# Editing a minibinder against CbiX

The target is the cobalamin biosynthesis protein CbiX from Fusobacteriia.

Target sequence: MRGILVVGHGSKVLEVNKNFKELIEVLRQKTGRDVRGANLTLAVPMLKDVIQSMYAEGFREITVIPYFLSNGSHVTEHIPKILKEMESNLKNLSFLLESSLLLNSLVIKAIEEKINNN

Starting minibinder: NEEIEALEAQADQMEERLEDFEEKTQARIDALKAAGNPDAEPLEDYLFDTEEPAFSILAKIYQRIEELEEQQ

All structures and binding effects here are computed by a model, not measured.

## Mutant 1: p.Ala59Val

The binder's Ala59, in its second helix, nestles against target Leu42, Ala43 and Met46. How does valine affect binding?

Predicted binding suffers badly, and the model cannot place the binder reliably. The site probably lacks room for valine's extra methyl groups. The starting design remains the parent sequence, the baseline for comparison.

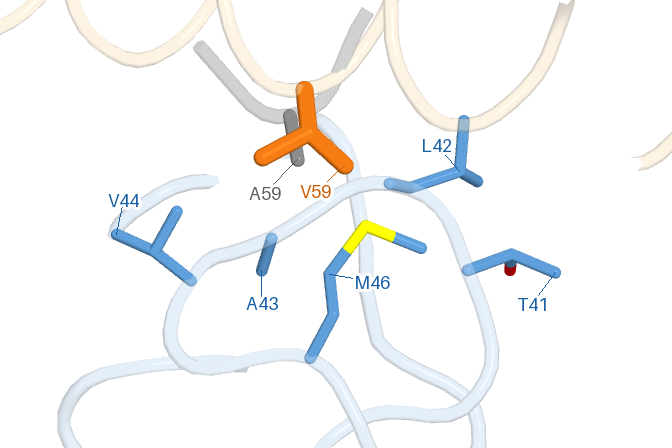
The p.Ala59Val edit beside target Leu42, Ala43 and Met46, with the old side chain gray, the new one orange and target residues blue. Dashes in these pictures mark polar contacts in a single prediction; some don't hold up in repeat predictions, and the text doesn't count them.

## Mutant 2: p.Gln26Leu, p.Leu58Ile, p.Tyr62Gln

Binder Gln26 grazes target His74, Leu58 rests on target Leu42, and Tyr62 meets both Leu42 and Lys12. Would these edits be a step backward?

Yes, predicted binding worsens sharply, with no dependable arrangement, so they are dropped. Disturbing the cover over Leu42 is a plausible cause, though no edit is isolated.

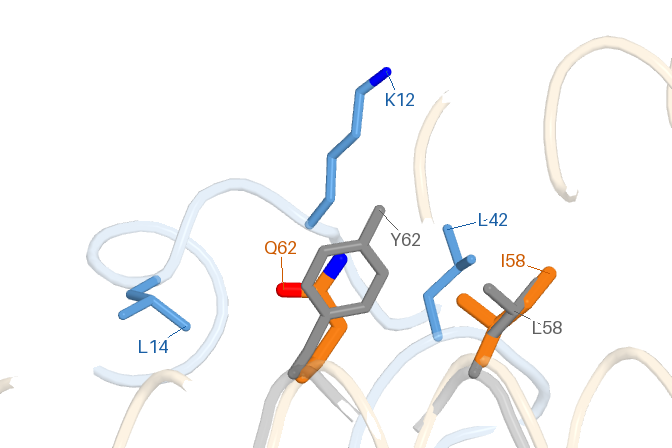
Edits p.Tyr62Gln and p.Leu58Ile near target Lys12, Leu14 and Leu42.

## Mutant 3: p.Ser56Ile, p.Glu66Ile

Binder Ser56 brushes target Met46, while Glu66 lies against target Leu14. Are isoleucines here harmful or helpful?

Harmful, the model predicts, and both are discarded. The complex becomes uncertain, leaving no contacts to explain why greasy side chains beside greasy neighbours do not pay off.

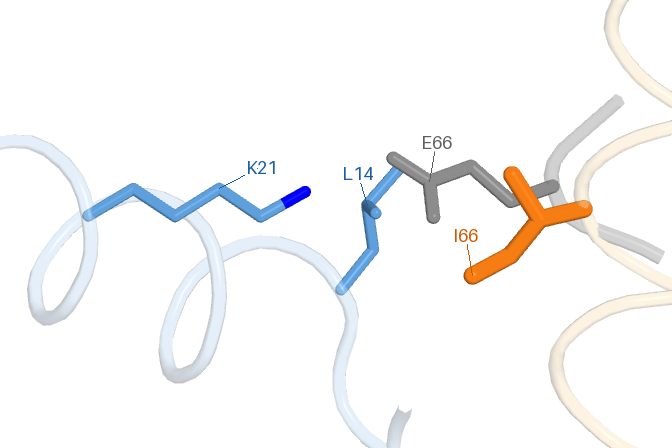
The p.Glu66Ile edit with target Leu14 and Lys21.

## Mutant 4: p.Glu15Tyr, p.Leu47Thr, p.Glu66Trp

On the binder, Glu15 skims target Lys12, Leu47 touches target His74, and Glu66 meets target Leu14. Do these edits tend to improve or spoil binding?

They spoil predicted binding severely, leaving no credible docking, and are rejected. New bulk, lost acidic charge near a lysine or a weaker His74 contact could each contribute.

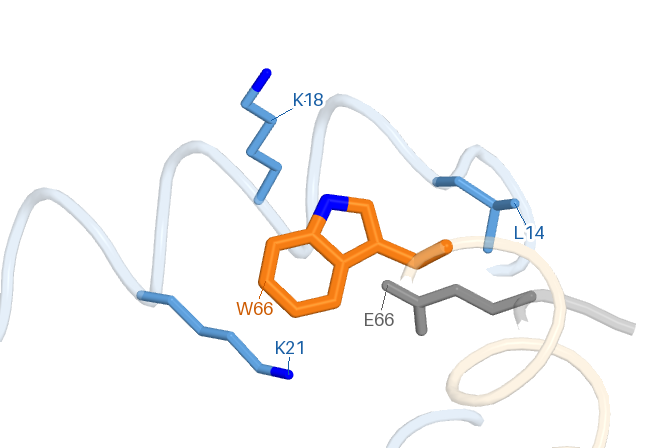
The p.Glu66Trp edit among target Leu14, Lys18 and Lys21.

## Mutant 5: p.Lys33Arg, p.Phe55Tyr

Binder Lys33 has no lasting target contact, whereas Phe55 sits against target Thr41, Val75 and His78. What do the edits do to affinity?

Nothing meaningful; predicted affinity holds steady. Arg33 stays clear of the target, and Tyr55 keeps the same partners, suggesting the ring matters more than the added hydroxyl. Neither is kept.

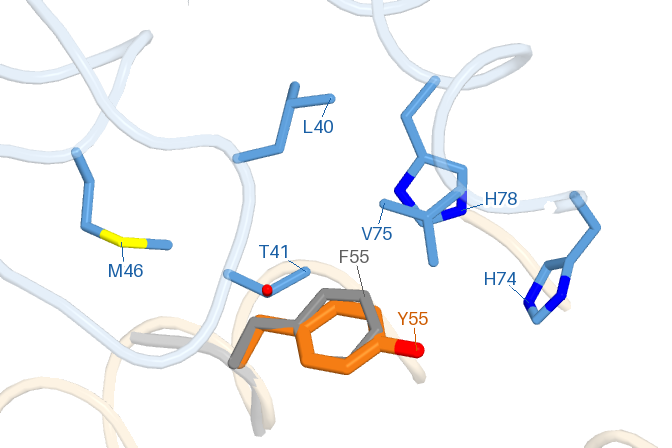
The p.Phe55Tyr edit with target Thr41, Val75 and His78.

## Mutant 6: p.Glu52Asp, p.Lys60Gln

Binder Glu52 leans on target Ile82, and Lys60 just reaches target Val44. How does binding shift, if at all?

It hardly shifts in the model, so the parent sequence stands. Asp52 forms a salt bridge with target Lys48 but also approaches the like-charged Glu85, effects that may cancel. Gln60 makes no persistent contact.

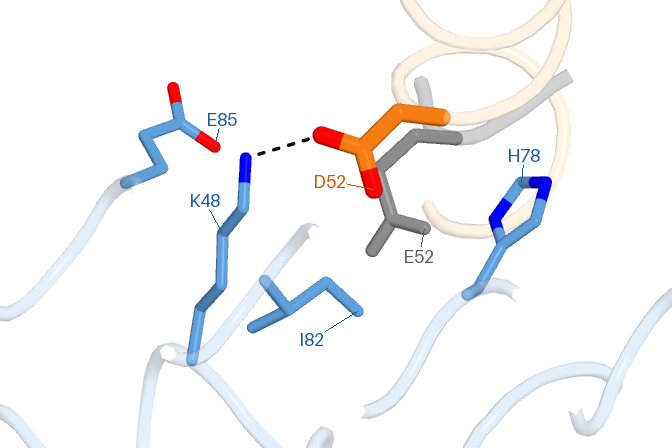
The p.Glu52Asp edit amid target Lys48, Ile82 and Glu85.

## Mutant 7: p.Glu15Leu, p.Glu52Asp, p.Glu67Gln

Binder Glu15 lies at the edge of target Lys12, Glu52 touches target Ile82, and Glu67 has no regular partner. What is the effect on binding?

Predicted binding improves, and this becomes the parent sequence. Leu15 lightly meets target Leu42, Asp52 again bridges to Lys48 near Glu85, and Gln67 stays unengaged. Extra hydrophobic cover for Leu42 may help, but the credit cannot be divided.

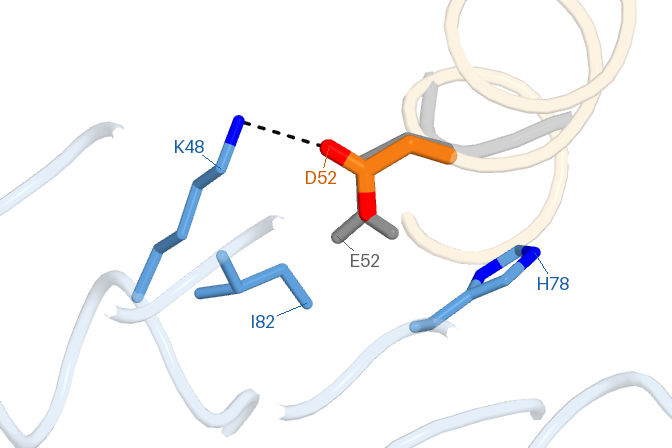
The p.Glu52Asp edit with target Lys48, His78 and Ile82.

## Mutant 8: p.Glu44Met

Binder Glu44, in the second helix, makes only glancing contact with target Lys81. Would methionine be a step backward?

No, a predicted step forward, and it joins the parent sequence. Met44 settles against target Glu77, as does binder Phe48. Target Lys81 trades its salt bridge from binder Asp45 to Asp49, while Phe48 leaves target Ile82 and binder Glu51 loses its hydrogen bond to target His78. Removing a negative charge near Glu77 is a likely benefit.

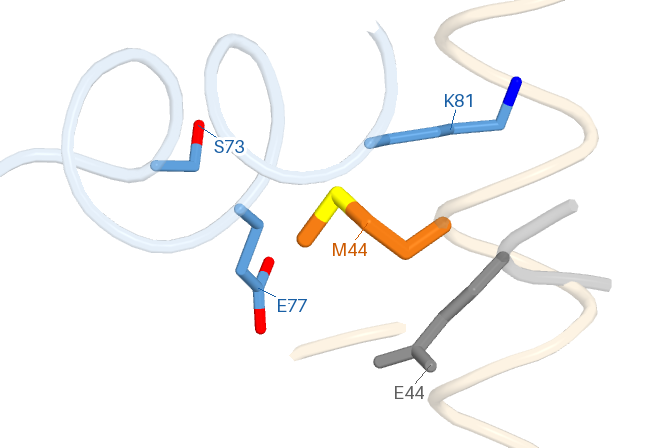
The p.Glu44Met edit near target Glu77 and Lys81.

## Mutant 9: p.Phe55Leu, p.Leu58Gly

Binder Phe55 now contacts target Thr41 and Leu42, with Leu58 also on Leu42. Is this pair harmful or helpful?

Very harmful by prediction, with no settled complex, so the parent sequence is unchanged. Both edits remove hydrophobic surface, and glycine may also loosen the helix.

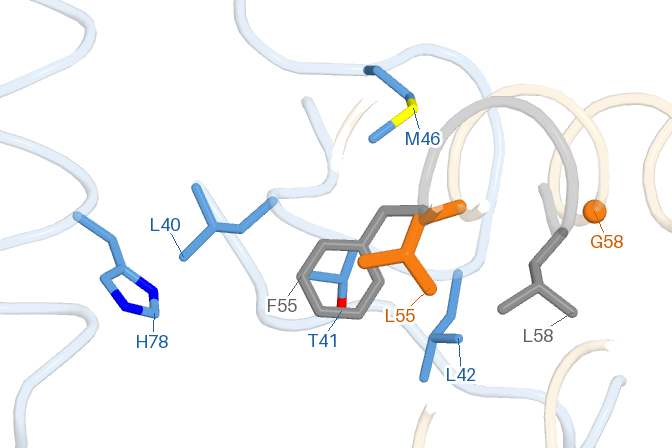
Edits p.Phe55Leu and p.Leu58Gly beside target Thr41 and Leu42.

## Mutant 10: p.Asp45Glu, p.Tyr62Lys, p.Glu66Phe

Binder Asp45 touches target Lys81, Tyr62 spans target Lys12 and Leu42, and Glu66 adjoins target Leu14. Do the replacements improve or spoil binding?

They greatly spoil computed binding and are set aside. The binder's position is unresolved, but swapping a ring for a positive charge beside Lys12 is one suspect.

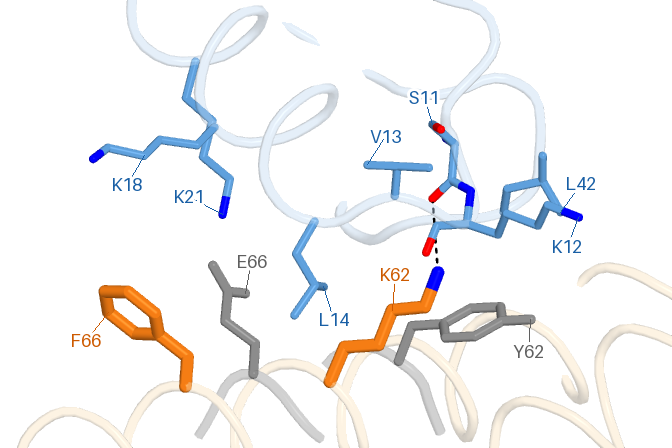
Edits p.Tyr62Lys and p.Glu66Phe near target Lys12, Leu14 and Leu42.

## Mutant 11: p.Ser56Pro, p.Gln63His

Binder Ser56 is in faint contact with target Met46, and Gln63 rests on target Val44. What happens to affinity?

Predicted affinity rises, and both edits enter the parent sequence. Pro56 sits firmly on Met46, and His63 keeps Val44. Binder Leu15 closes onto target Leu42, binder Asp12 bridges to target Lys12, and Asp45 takes the Lys81 bridge back from Asp49, while Phe48 leaves Glu77. Proline usually strains a helix, but its compact ring may suit this spot. Either edit could be responsible.

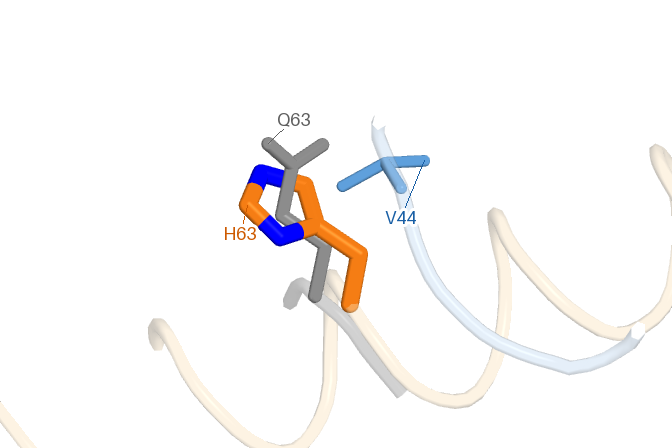
The p.Gln63His edit against target Val44.

## Mutant 12: p.Asp45Met

Binder Asp45 forms a salt bridge with target Lys81. How does binding shift with methionine?

It shifts downward in the model, so aspartate stays. Met45 touches Lys81 but cannot pair with its charge, which probably explains the loss. Binder Phe55 moves from target His78 to Leu42, Phe48 loses Ile82, and Tyr62 loses Leu42.

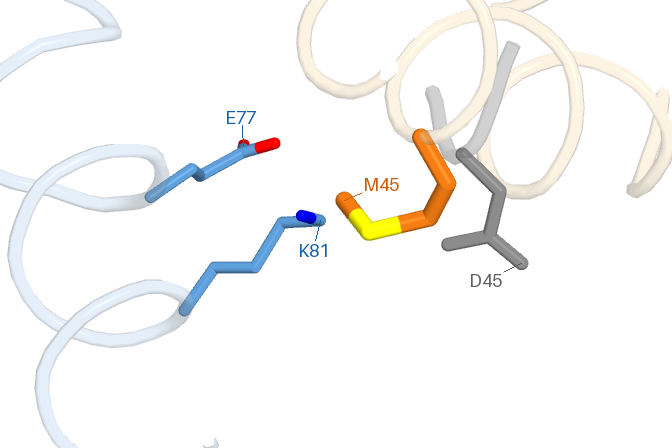
The p.Asp45Met edit with target Glu77 and Lys81.

## Mutant 13: p.Asp52Glu, p.Ala59Lys, p.Glu69Met

Binder Asp52 pairs with target Lys48 near Glu85, Ala59 fits against target Leu42, Ala43 and Met46, and Glu69 grazes target Leu14. How do these edits affect binding?

Predicted binding suffers heavily, no trustworthy complex emerges, and none is retained. Lys59 is the likeliest cause, since even valine is poorly tolerated there.

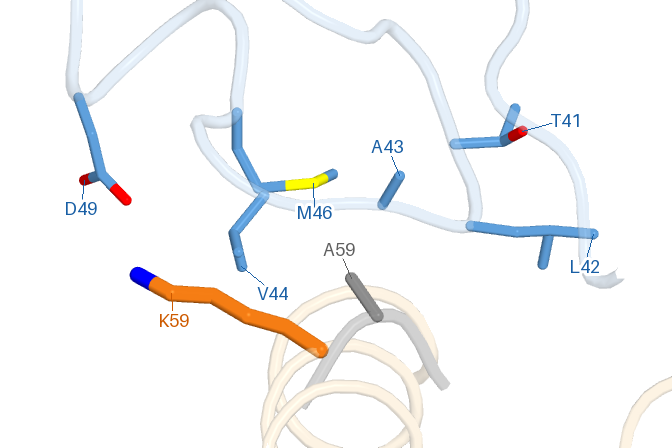
The p.Ala59Lys edit, overlaid on the earlier design's pose, near target Leu42, Ala43 and Met46.

## Mutant 14: p.Ala59Glu

This time only binder Ala59 changes, in its niche beside target Leu42, Ala43 and Met46. Would glutamate be a step backward?

Yes, a large predicted one, with the docking left in doubt, so alanine stays. Neutral valine and charged glutamate both fare badly alone, pointing to size as the shared problem.

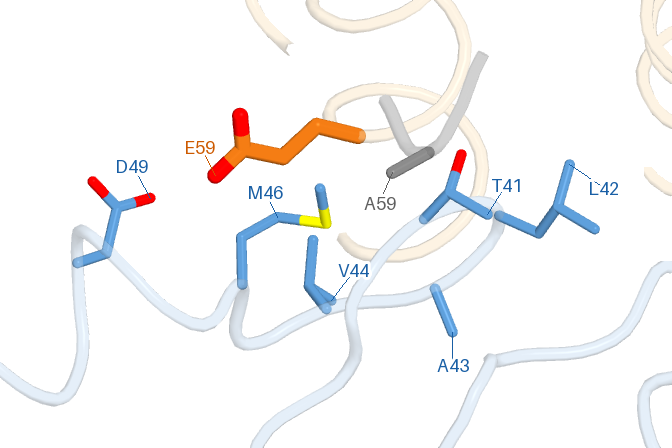
The p.Ala59Glu edit with target Leu42, Ala43 and Met46.

## Mutant 15: p.Leu15Arg, p.Gln26Tyr, p.Asp52Gln

Binder Leu15 covers target Leu42, Gln26 brushes target Glu77, and Asp52 bridges to target Lys48 near Glu85. Are the edits harmful or helpful?

Strongly harmful in the prediction, which finds no reliable placement, and they are dropped. Giving up both a hydrophobic contact and a salt bridge may be too costly.

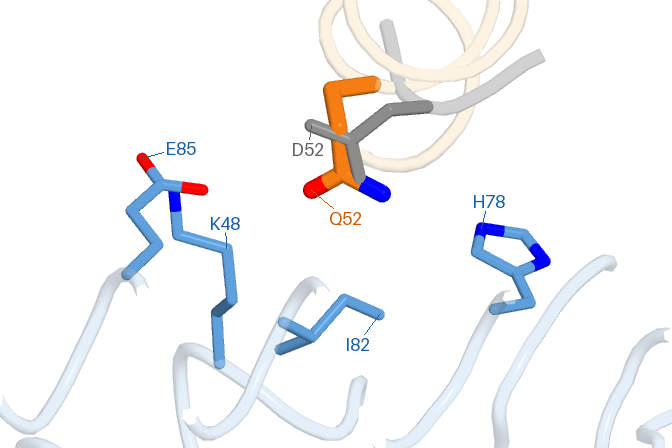
The p.Asp52Gln edit among target Lys48, Ile82 and Glu85.

## Mutant 16: p.Glu8Tyr

Binder Glu8, early in the first helix, has no consistent contact with the target. Does tyrosine improve or spoil binding?

It spoils predicted binding dramatically and is rejected. The model no longer settles on a complex, and the contacts do not explain why.

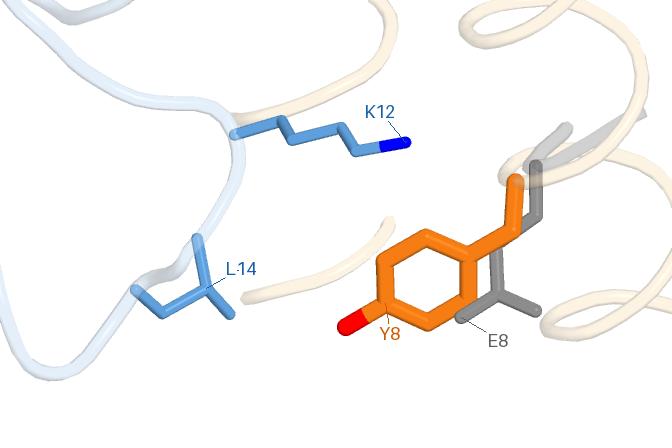
The p.Glu8Tyr edit, superimposed on the earlier design's pose, with target Lys12 and Leu14.

## Mutant 17: p.Phe55Tyr, p.Leu58Phe, p.Ala59Ile

Binder Phe55 meets target Thr41 and His78, Leu58 meets Leu42, and Ala59 meets Leu42, Ala43 and Met46. What do these edits do to affinity?

They lower predicted affinity steeply, leaving no convincing fit, and are discarded. Tyr55 appears in the neutral mutant 5, so crowding from Ile59, and perhaps Phe58, seems more likely.

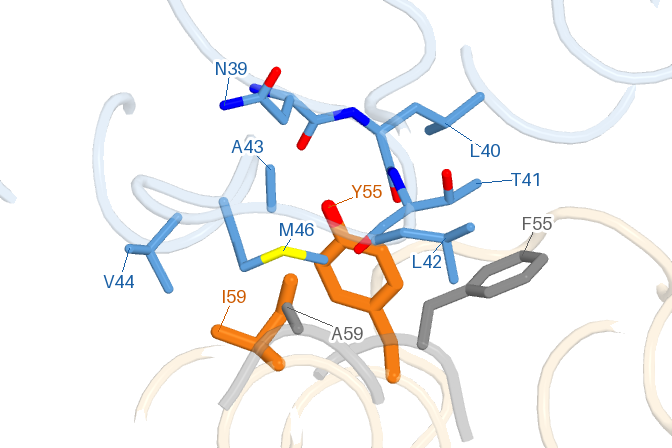
Edits p.Phe55Tyr and p.Ala59Ile, placed on the earlier design's pose, near target Thr41, Leu42 and Met46.

## Mutant 18: p.Lys33Arg

In the current parent sequence, binder Lys33 just reaches target Glu77. How does binding shift with arginine?

It shifts far downward in the model, so lysine stays. Arg33 gains a salt bridge with Glu77, but binder Phe48 loses target Ile82, Phe55 loses His78, and Asp52 moves away from Glu85. The bridge may pull the binder off its aromatic contacts. In the neutral mutant 5, on a different background, Arg33 forms no such bridge.

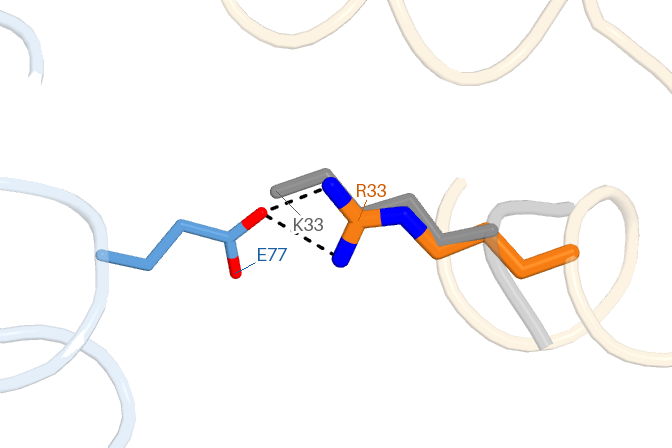
The p.Lys33Arg edit beside target Glu77, with the old binder laid onto the new pose.

## Mutant 19: p.Leu15Ala, p.Phe55Trp, p.Leu58Glu

Binder Leu15 and Leu58 both touch target Leu42, while Phe55 lies against target Thr41 and His78. What is the effect on binding?

Predicted binding suffers greatly, the arrangement is uncertain, and the edits are dropped. Leu42 probably loses its hydrophobic cover, and tryptophan may be too large.

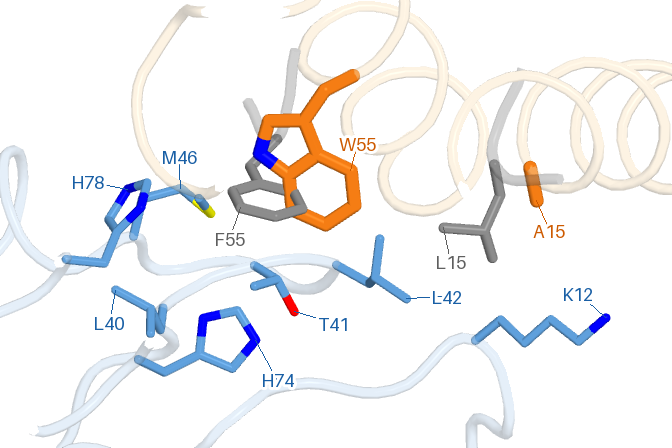
Edits p.Phe55Trp and p.Leu15Ala, overlaid on the earlier design's pose, near target Thr41, Leu42 and His78.

## The best design and what CbiX wants

The best design is mutant 11, carrying p.Glu15Leu, p.Glu44Met, p.Glu52Asp, p.Ser56Pro, p.Gln63His and p.Glu67Gln. It is predicted to bind far better than the start, with a confidently modelled interface.

Final sequence: NEEIEALEAQADQMLERLEDFEEKTQARIDALKAAGNPDAEPLMDYLFDTEDPAFPILAKIYHRIEQLEEQQ

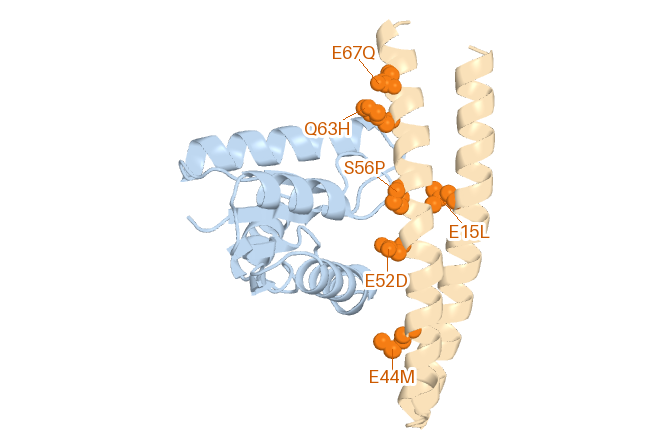
The final complex, with the target pale blue, the binder pale orange and side chains that differ from the start as orange spheres.

The predictions favor a close, largely hydrophobic fit over the target loop from Thr41 to Met46. Binder Leu15, Leu58 and Tyr62 surround target Leu42, Pro56 meets Met46, and His63 meets Val44. Position 59 needs to stay small, as alanine. Aromatic rings at binder positions 48 and 55, with Glu51, cover the target helix around His78.

Around this core, the model favors acids facing target lysines: binder Asp45 with Lys81 and, on less direct evidence, Asp12 with Lys12 and Asp52 with Lys48. It prefers methionine to glutamate at binder position 44, although Met44 is not a steady contact in the final complex.

The predictions argue against enlarging Ala59, uncovering target Leu42, or gaining a peripheral salt bridge at the expense of aromatic contacts. They also favor keeping binder Glu8 and Glu66, though the hydrophobic replacements at 66 never appear alone.